# A minibinder against a MarR-type domain

The target, an HTH marR-type domain-containing protein from Sulfolobaceae, presents a mixed surface: hydrophobic helix side chains interspersed with acids and bases, beside an N-terminal loop with exposed backbone. A binder has to cover the nonpolar parts without stranding the polar ones. All structures and binding outcomes here are computed, not measured.

Target: MDYTLSETAQKLLVALLKKDGVTIRELIDLAEVNNTPALRALEELQKYKLIREERETTFPRRRLIYLTDDGKYVATRIKEIMEVLVKNHPPI

Starting binder, 66 residues: MSKAEEFEKTALRVAEDALDDEDEASKIIIRMVMRMIMEKGPKNGIPESARKRLLRKIEKMMEENS

In silico complex, binder last:
Amino acid sequence: MDYTLSETAQKLLVALLKKDGVTIRELIDLAEVNNTPALRALEELQKYKLIREERETTFPRRRLIYLTDDGKYVATRIKEIMEVLVKNHPPI
Amino acid sequence: MSKAEEFEKTALRVAEDALDDEDEASKIIIRMVMRMIMEKGPKNGIPESARKRLLRKIEKMMEENS
């Protein structure tokens, strides 16, 4: 097992860190990714138990995606590093 | 501290903390850090010498913990 996450999977995790408990459609829109790569990335995240799915008990019984504790840990590390990478020059 | 120095410091800390554990999430973090160095470092102005040095440090840390 190589433990490599696709760039799309990383984007989904960071989006879920902002807001989980969302449908797949909402997640794709929030992460601003394409549908086909997103479906493959969700399989990656599920394989490593970084997300979980729950179905609502009341109508319309939507399938909602949540971060697991491991998912929150991984997503937070991605965000930490990305924040350094996108940072501008220190102010004068 | 320069951007490259701050990136190296942050990436090494994340990698070191992950190597203290043996679970799957920690293994994912290590591979994710290495991938971010290779793919996002160039796009964000991290010099090649800094990226290569950082990757070598992380690979050495992984060997010492395997």

Binder helix 1 runs along target R77, E80, I81 and V84, while helix 2 reaches from target Y3 to L85. Mutations are always in the binder, and each trial is compared with the template, the best design so far.

## The charged rim and the helix faces

Trial 1. Relative to the template, E6K/R13H/K27R is predicted to make a far poorer binder. Binder E6 and R13 form salt bridges with target K87 and E80. Lysine reverses the first charge and the shorter, mostly neutral histidine loses its partner, while R27 gives up K27's packing on target Y3. The lost charge pairs are a plausible cause.

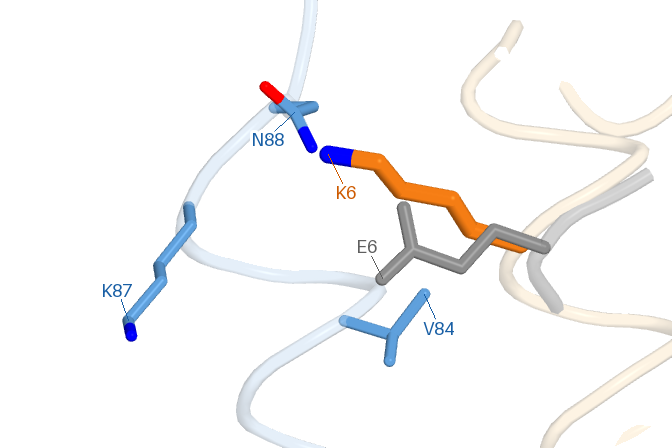
E6K near target V84, K87 and N88, with the old side chain gray, the new one orange and target residues blue. In every panel, a dashed line is a polar contact in that particular model; the text follows the consensus of the predictions, so the two can differ.

Trial 2. With I29F/M32T, the modelled hold on the target loosens sharply. In the template, I29 rests on target Y73, V74 and R77, and M32 on R77 and I78. The variant has no reliable placement, so crowding by the phenyl ring is only a guess.

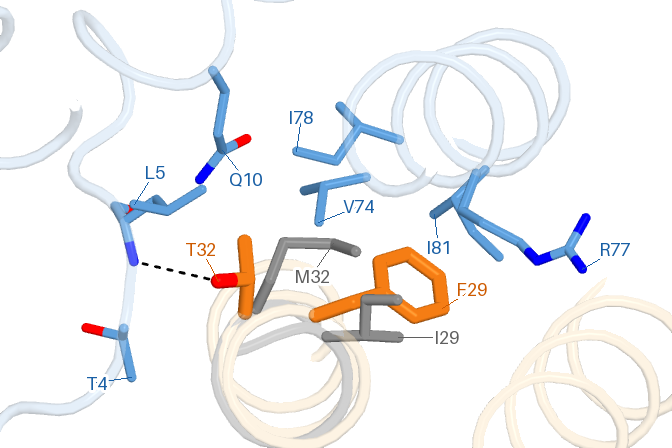
I29F and M32T near target L5, V74, R77 and I78.

Trial 3. The V14F/R35K variant is predicted to bind much worse. V14 sits against target R77 and I81, and R35 hydrogen-bonds to the backbone of target L5. The complex becomes uncertain, perhaps because the ring is too large or lysine cannot replace arginine's broad donor group.

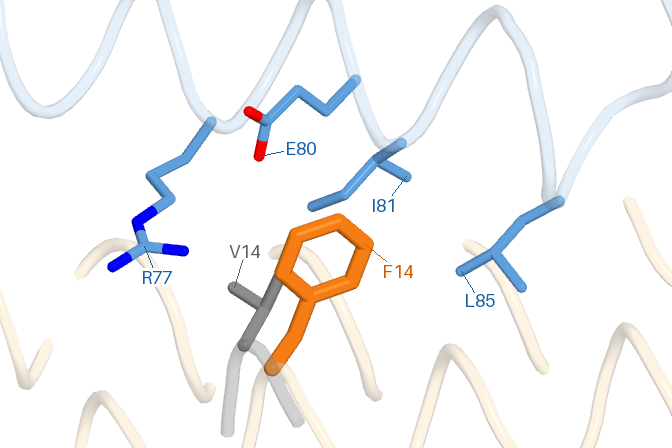
V14F near target R77, E80 and I81.

Trial 4. R13K/M36F/N44D looks like a large step backward in the prediction. Lysine keeps the charge facing target E80, but a rigid ring replaces the flexible M36 on target I81 and M82, and an acid replaces N44 beside target L85. No dependable pose emerges to separate these effects.

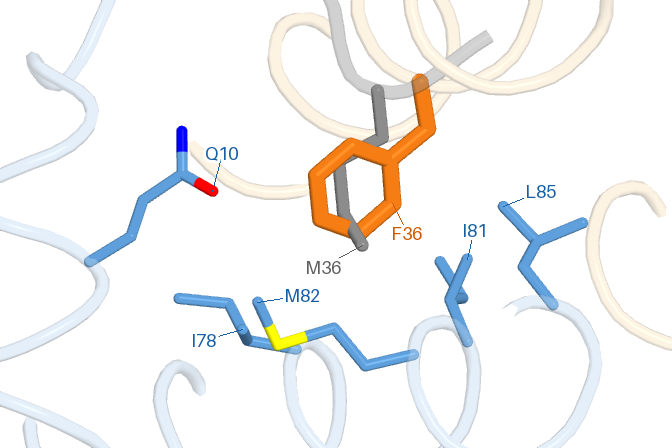
M36F near target I78, I81 and M82.

## The hydrophobic patch and its borders

Trial 5. V14A/E24V/G41K makes a far poorer predicted binder. A14 only grazes target R77 and I81, which valine covers. V24 adds target Y48 to its Y3 contact, but K41 merely takes over the salt bridge to target E7 from K40, which also leaves target M82. Thinner central packing may outweigh the gain at the edge.

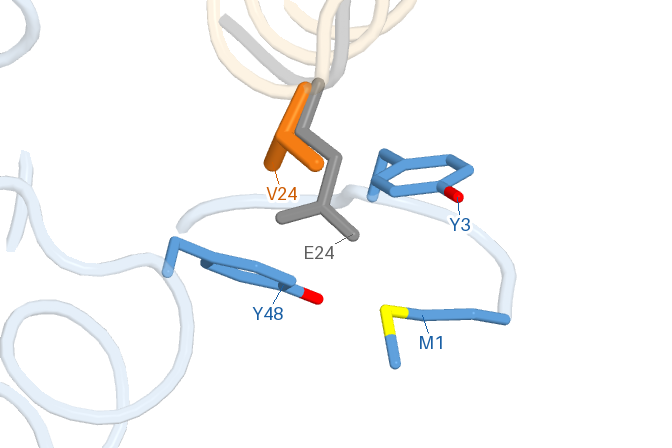
E24V near target Y3 and Y48.

Trial 6. With V14A/V33F/M36N, the computed hold weakens greatly. All three positions border target I81: V14 and M36 pack on it, and V33 brushes it. Shrinking one, enlarging another and making M36 polar probably spoils that fit, though the resulting pose is unreliable.

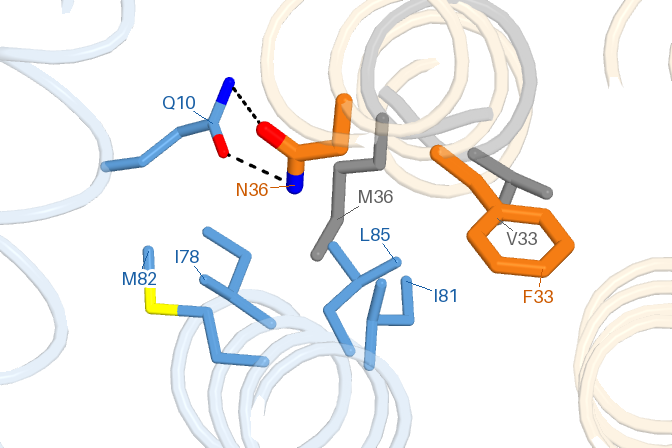
M36N and V33F near target I78, I81 and M82.

Trial 7. The E6A/R31I variant is expected to bind far worse. I31 keeps arginine's contact with target Y3 and adds T4, but A6 loses the K87 salt bridge and most of the packing on target V84. As in trial 1, this suggests that E6 matters.

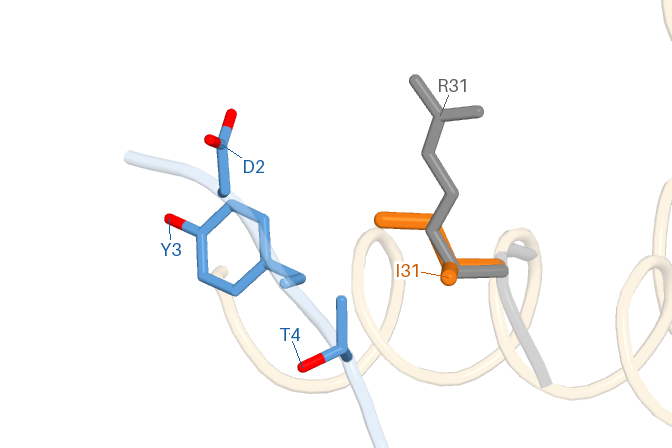
R31I near target Y3 and T4.

Trial 8. E6D/R13E/A25S looks like a major setback in the model. It shortens the acid paired with target K87, turns the partner of target E80 into a like charge, and adds a hydroxyl where A25 meets target D70. Repulsion is a reasonable suspect, but there is no trustworthy pose to check.

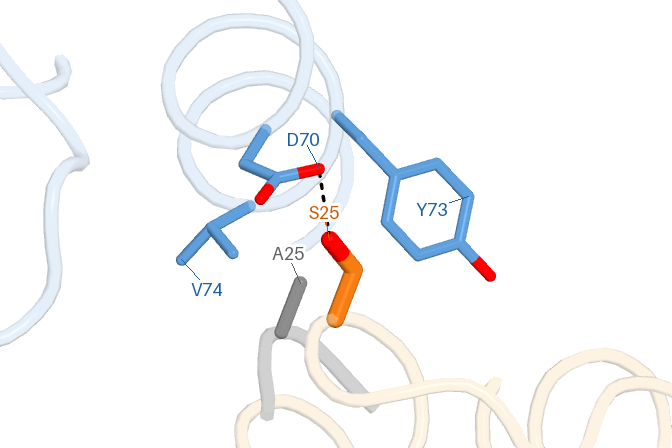
A25S near target D70, Y73 and V74.

Trial 9. F7Y/A25Y/I29F makes the binder much poorer by prediction. F7, which lies on target I81 and L85, gains a hydroxyl, while rings replace A25 and I29 along target D70 to R77. The binder finds no settled position, possibly because that stretch lacks room.

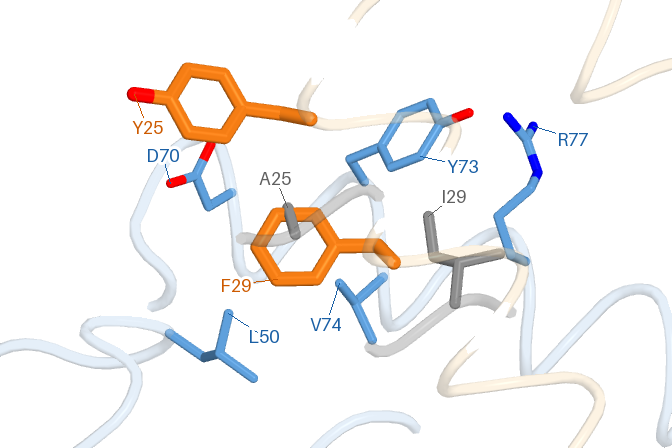
I29F and A25Y near target D70, Y73, V74 and R77.

Trial 10. With V14A/K40E/G41M, the predicted grip slackens severely. Position 14 again loses bulk, an acid replaces the lysine paired with target E7, and methionine adds a side chain near target L85. The complex is too uncertain to show which does the harm.

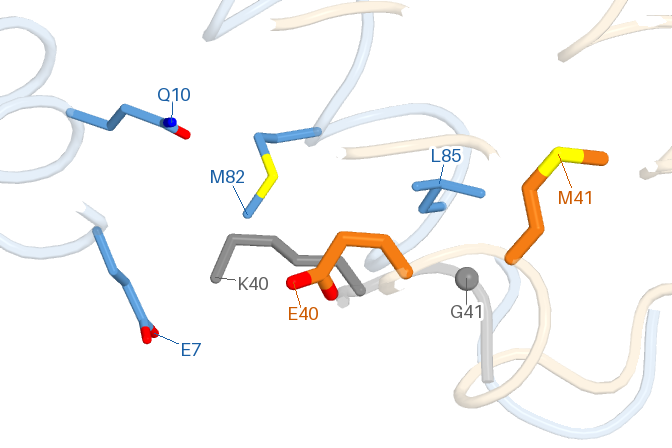
K40E and G41M near target E7, M82 and L85.

## Both ends of the target's long helix

Trial 11. The D21R/M32Q/N44Y variant is predicted to bind better. D21 has no stable partner, whereas R21 forms a salt bridge with target D70 and lies against Y73. Q32 trades methionine's packing on target R77 and I78 for contact with L5, including a backbone hydrogen bond. Y44 spreads over target M82, L85 and V86, where asparagine reaches only L85. Each could contribute, and all three enter the template.

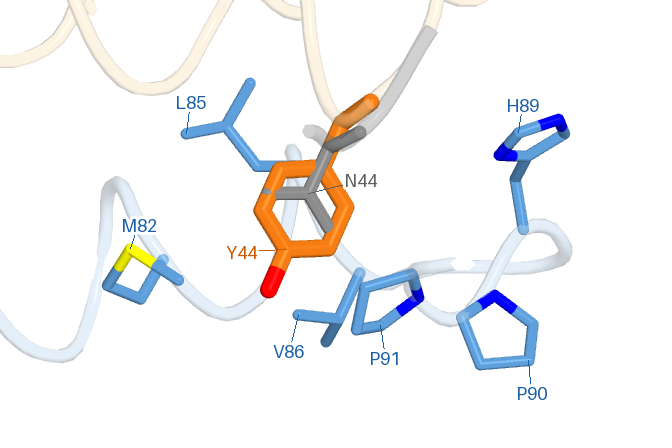
N44Y near target M82, L85, V86 and H89.

Trial 12. A18I/K43M/Y44M looks like a big step back in the model. A18 and K43 only skim target Y73 and H89, whereas Y44 covers a hydrophobic patch. Losing its flat ring may be the cost, but no credible pose confirms this.

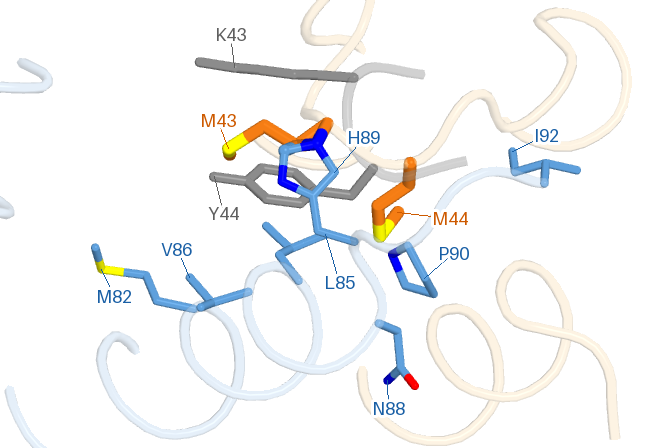
Y44M and K43M near target M82, L85, V86 and H89.

## Helix 2 and the target's N-terminal region

Trial 13. Relative to the template, V14I/I29L/Q32N makes a better predicted binder. I14 still meets target R77 and I81, and L29 still meets Y73, V74 and R77, so any benefit there presumably comes from shape. The shorter N32 stays on target L5 but hydrogen-bonds to Q10 instead of the backbone. Binder M36 also gains target I78. All three mutations are kept.

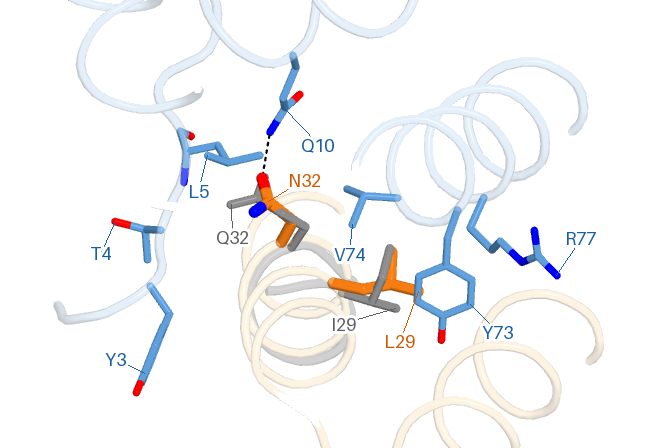
I29L and Q32N near target L5, Q10, Y73, V74 and R77.

Trial 14. With N32Q/K40T, the modelled hold is essentially unchanged. Q32 hydrogen-bonds to both target Q10 and the L5 backbone, and touches I78. T40 drops the E7 salt bridge but packs on target M82 and L85. Gains and losses may cancel, and the template stays.

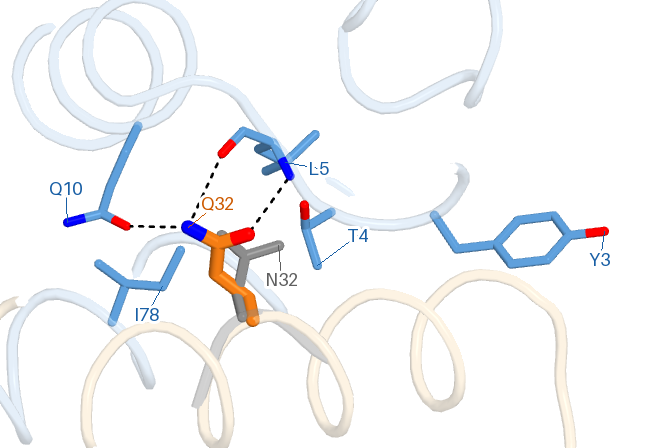
N32Q near target L5, Q10 and I78.

Trial 15. The E6A/S26D/L29F variant is predicted to bind far worse. It removes the acid facing target K87, adds one near target Y73, and puts a ring where L29 packs on target Y73, V74 and R77. As in both earlier trials with F29, no firm pose results, although that residue is never tested alone.

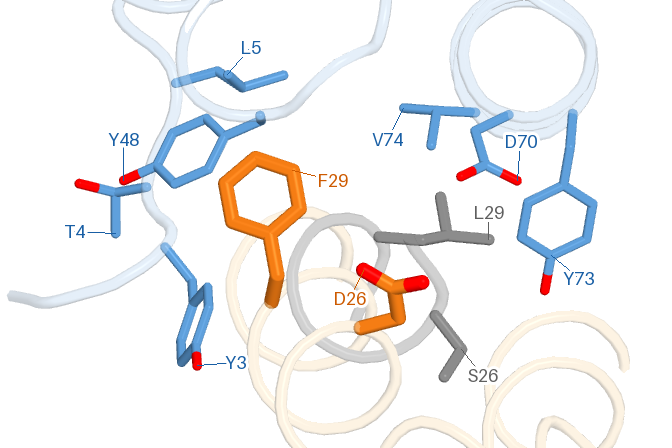
L29F and S26D near target Y48, D70, Y73 and V74, with the variant laid onto the earlier design's pose.

Trial 16. S26G/I28L looks like an improvement in the prediction. G26 loses serine's faint contact with target Y73. L28 keeps target L5 and Y48 but exchanges Y3 and L50 for T4. Binder R31 and N32 gain hydrogen bonds to the backbone of target Y3 and L5, which suggests that helix 2 sits better against the loop. Both mutations are kept.

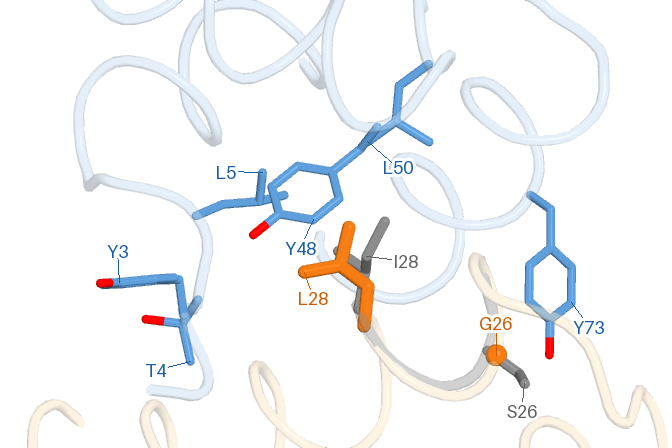
I28L and S26G near target T4, L5, Y48 and Y73.

## What the target wants

The best design is that of trial 16, carrying V14I/D21R/S26G/I28L/I29L/M32N/N44Y. It has a confidently modelled interface and is predicted to bind far better than the start.

Final binder: MSKAEEFEKTALRIAEDALDREDEAGKLLIRNVMRMIMEKGPKYGIPESARKRLLRKIEKMMEENS

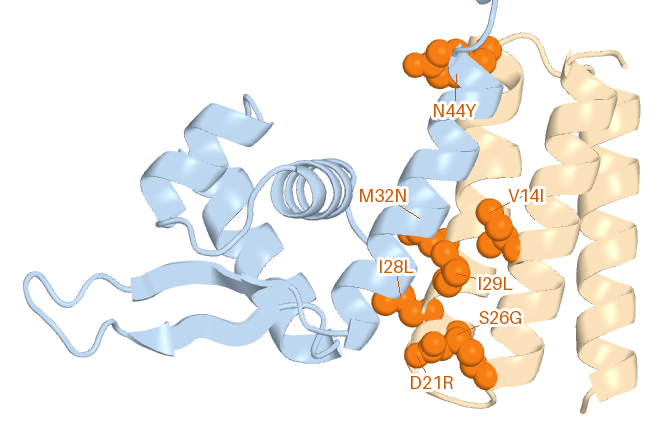
The whole final complex, with the target pale blue, the binder pale orange and side chains that differ from the start as orange spheres.

The predictions favor nonpolar cover along the target's long helix: binder L29 on Y73 and R77, I14 and M36 around I81, F7 on V84 and L85, and an aromatic Y44 over M82, L85 and V86. Around this they favor complementary charges, with binder E6, R13 and R21 facing target K87, E80 and D70. The bridge from binder K40 to target E7 appears more negotiable. At the target's N-terminal loop, they favor leucine at binder position 28, an amide at 32, and arginines at 31 and 35 as hydrogen-bond donors.

The predictions argue against rings at binder positions 14, 25, 29, 33 and 36, alanine at 14, removing E6, and placing like charges face to face. Every trial combines mutations, so these preferences remain inferences from groups of changes.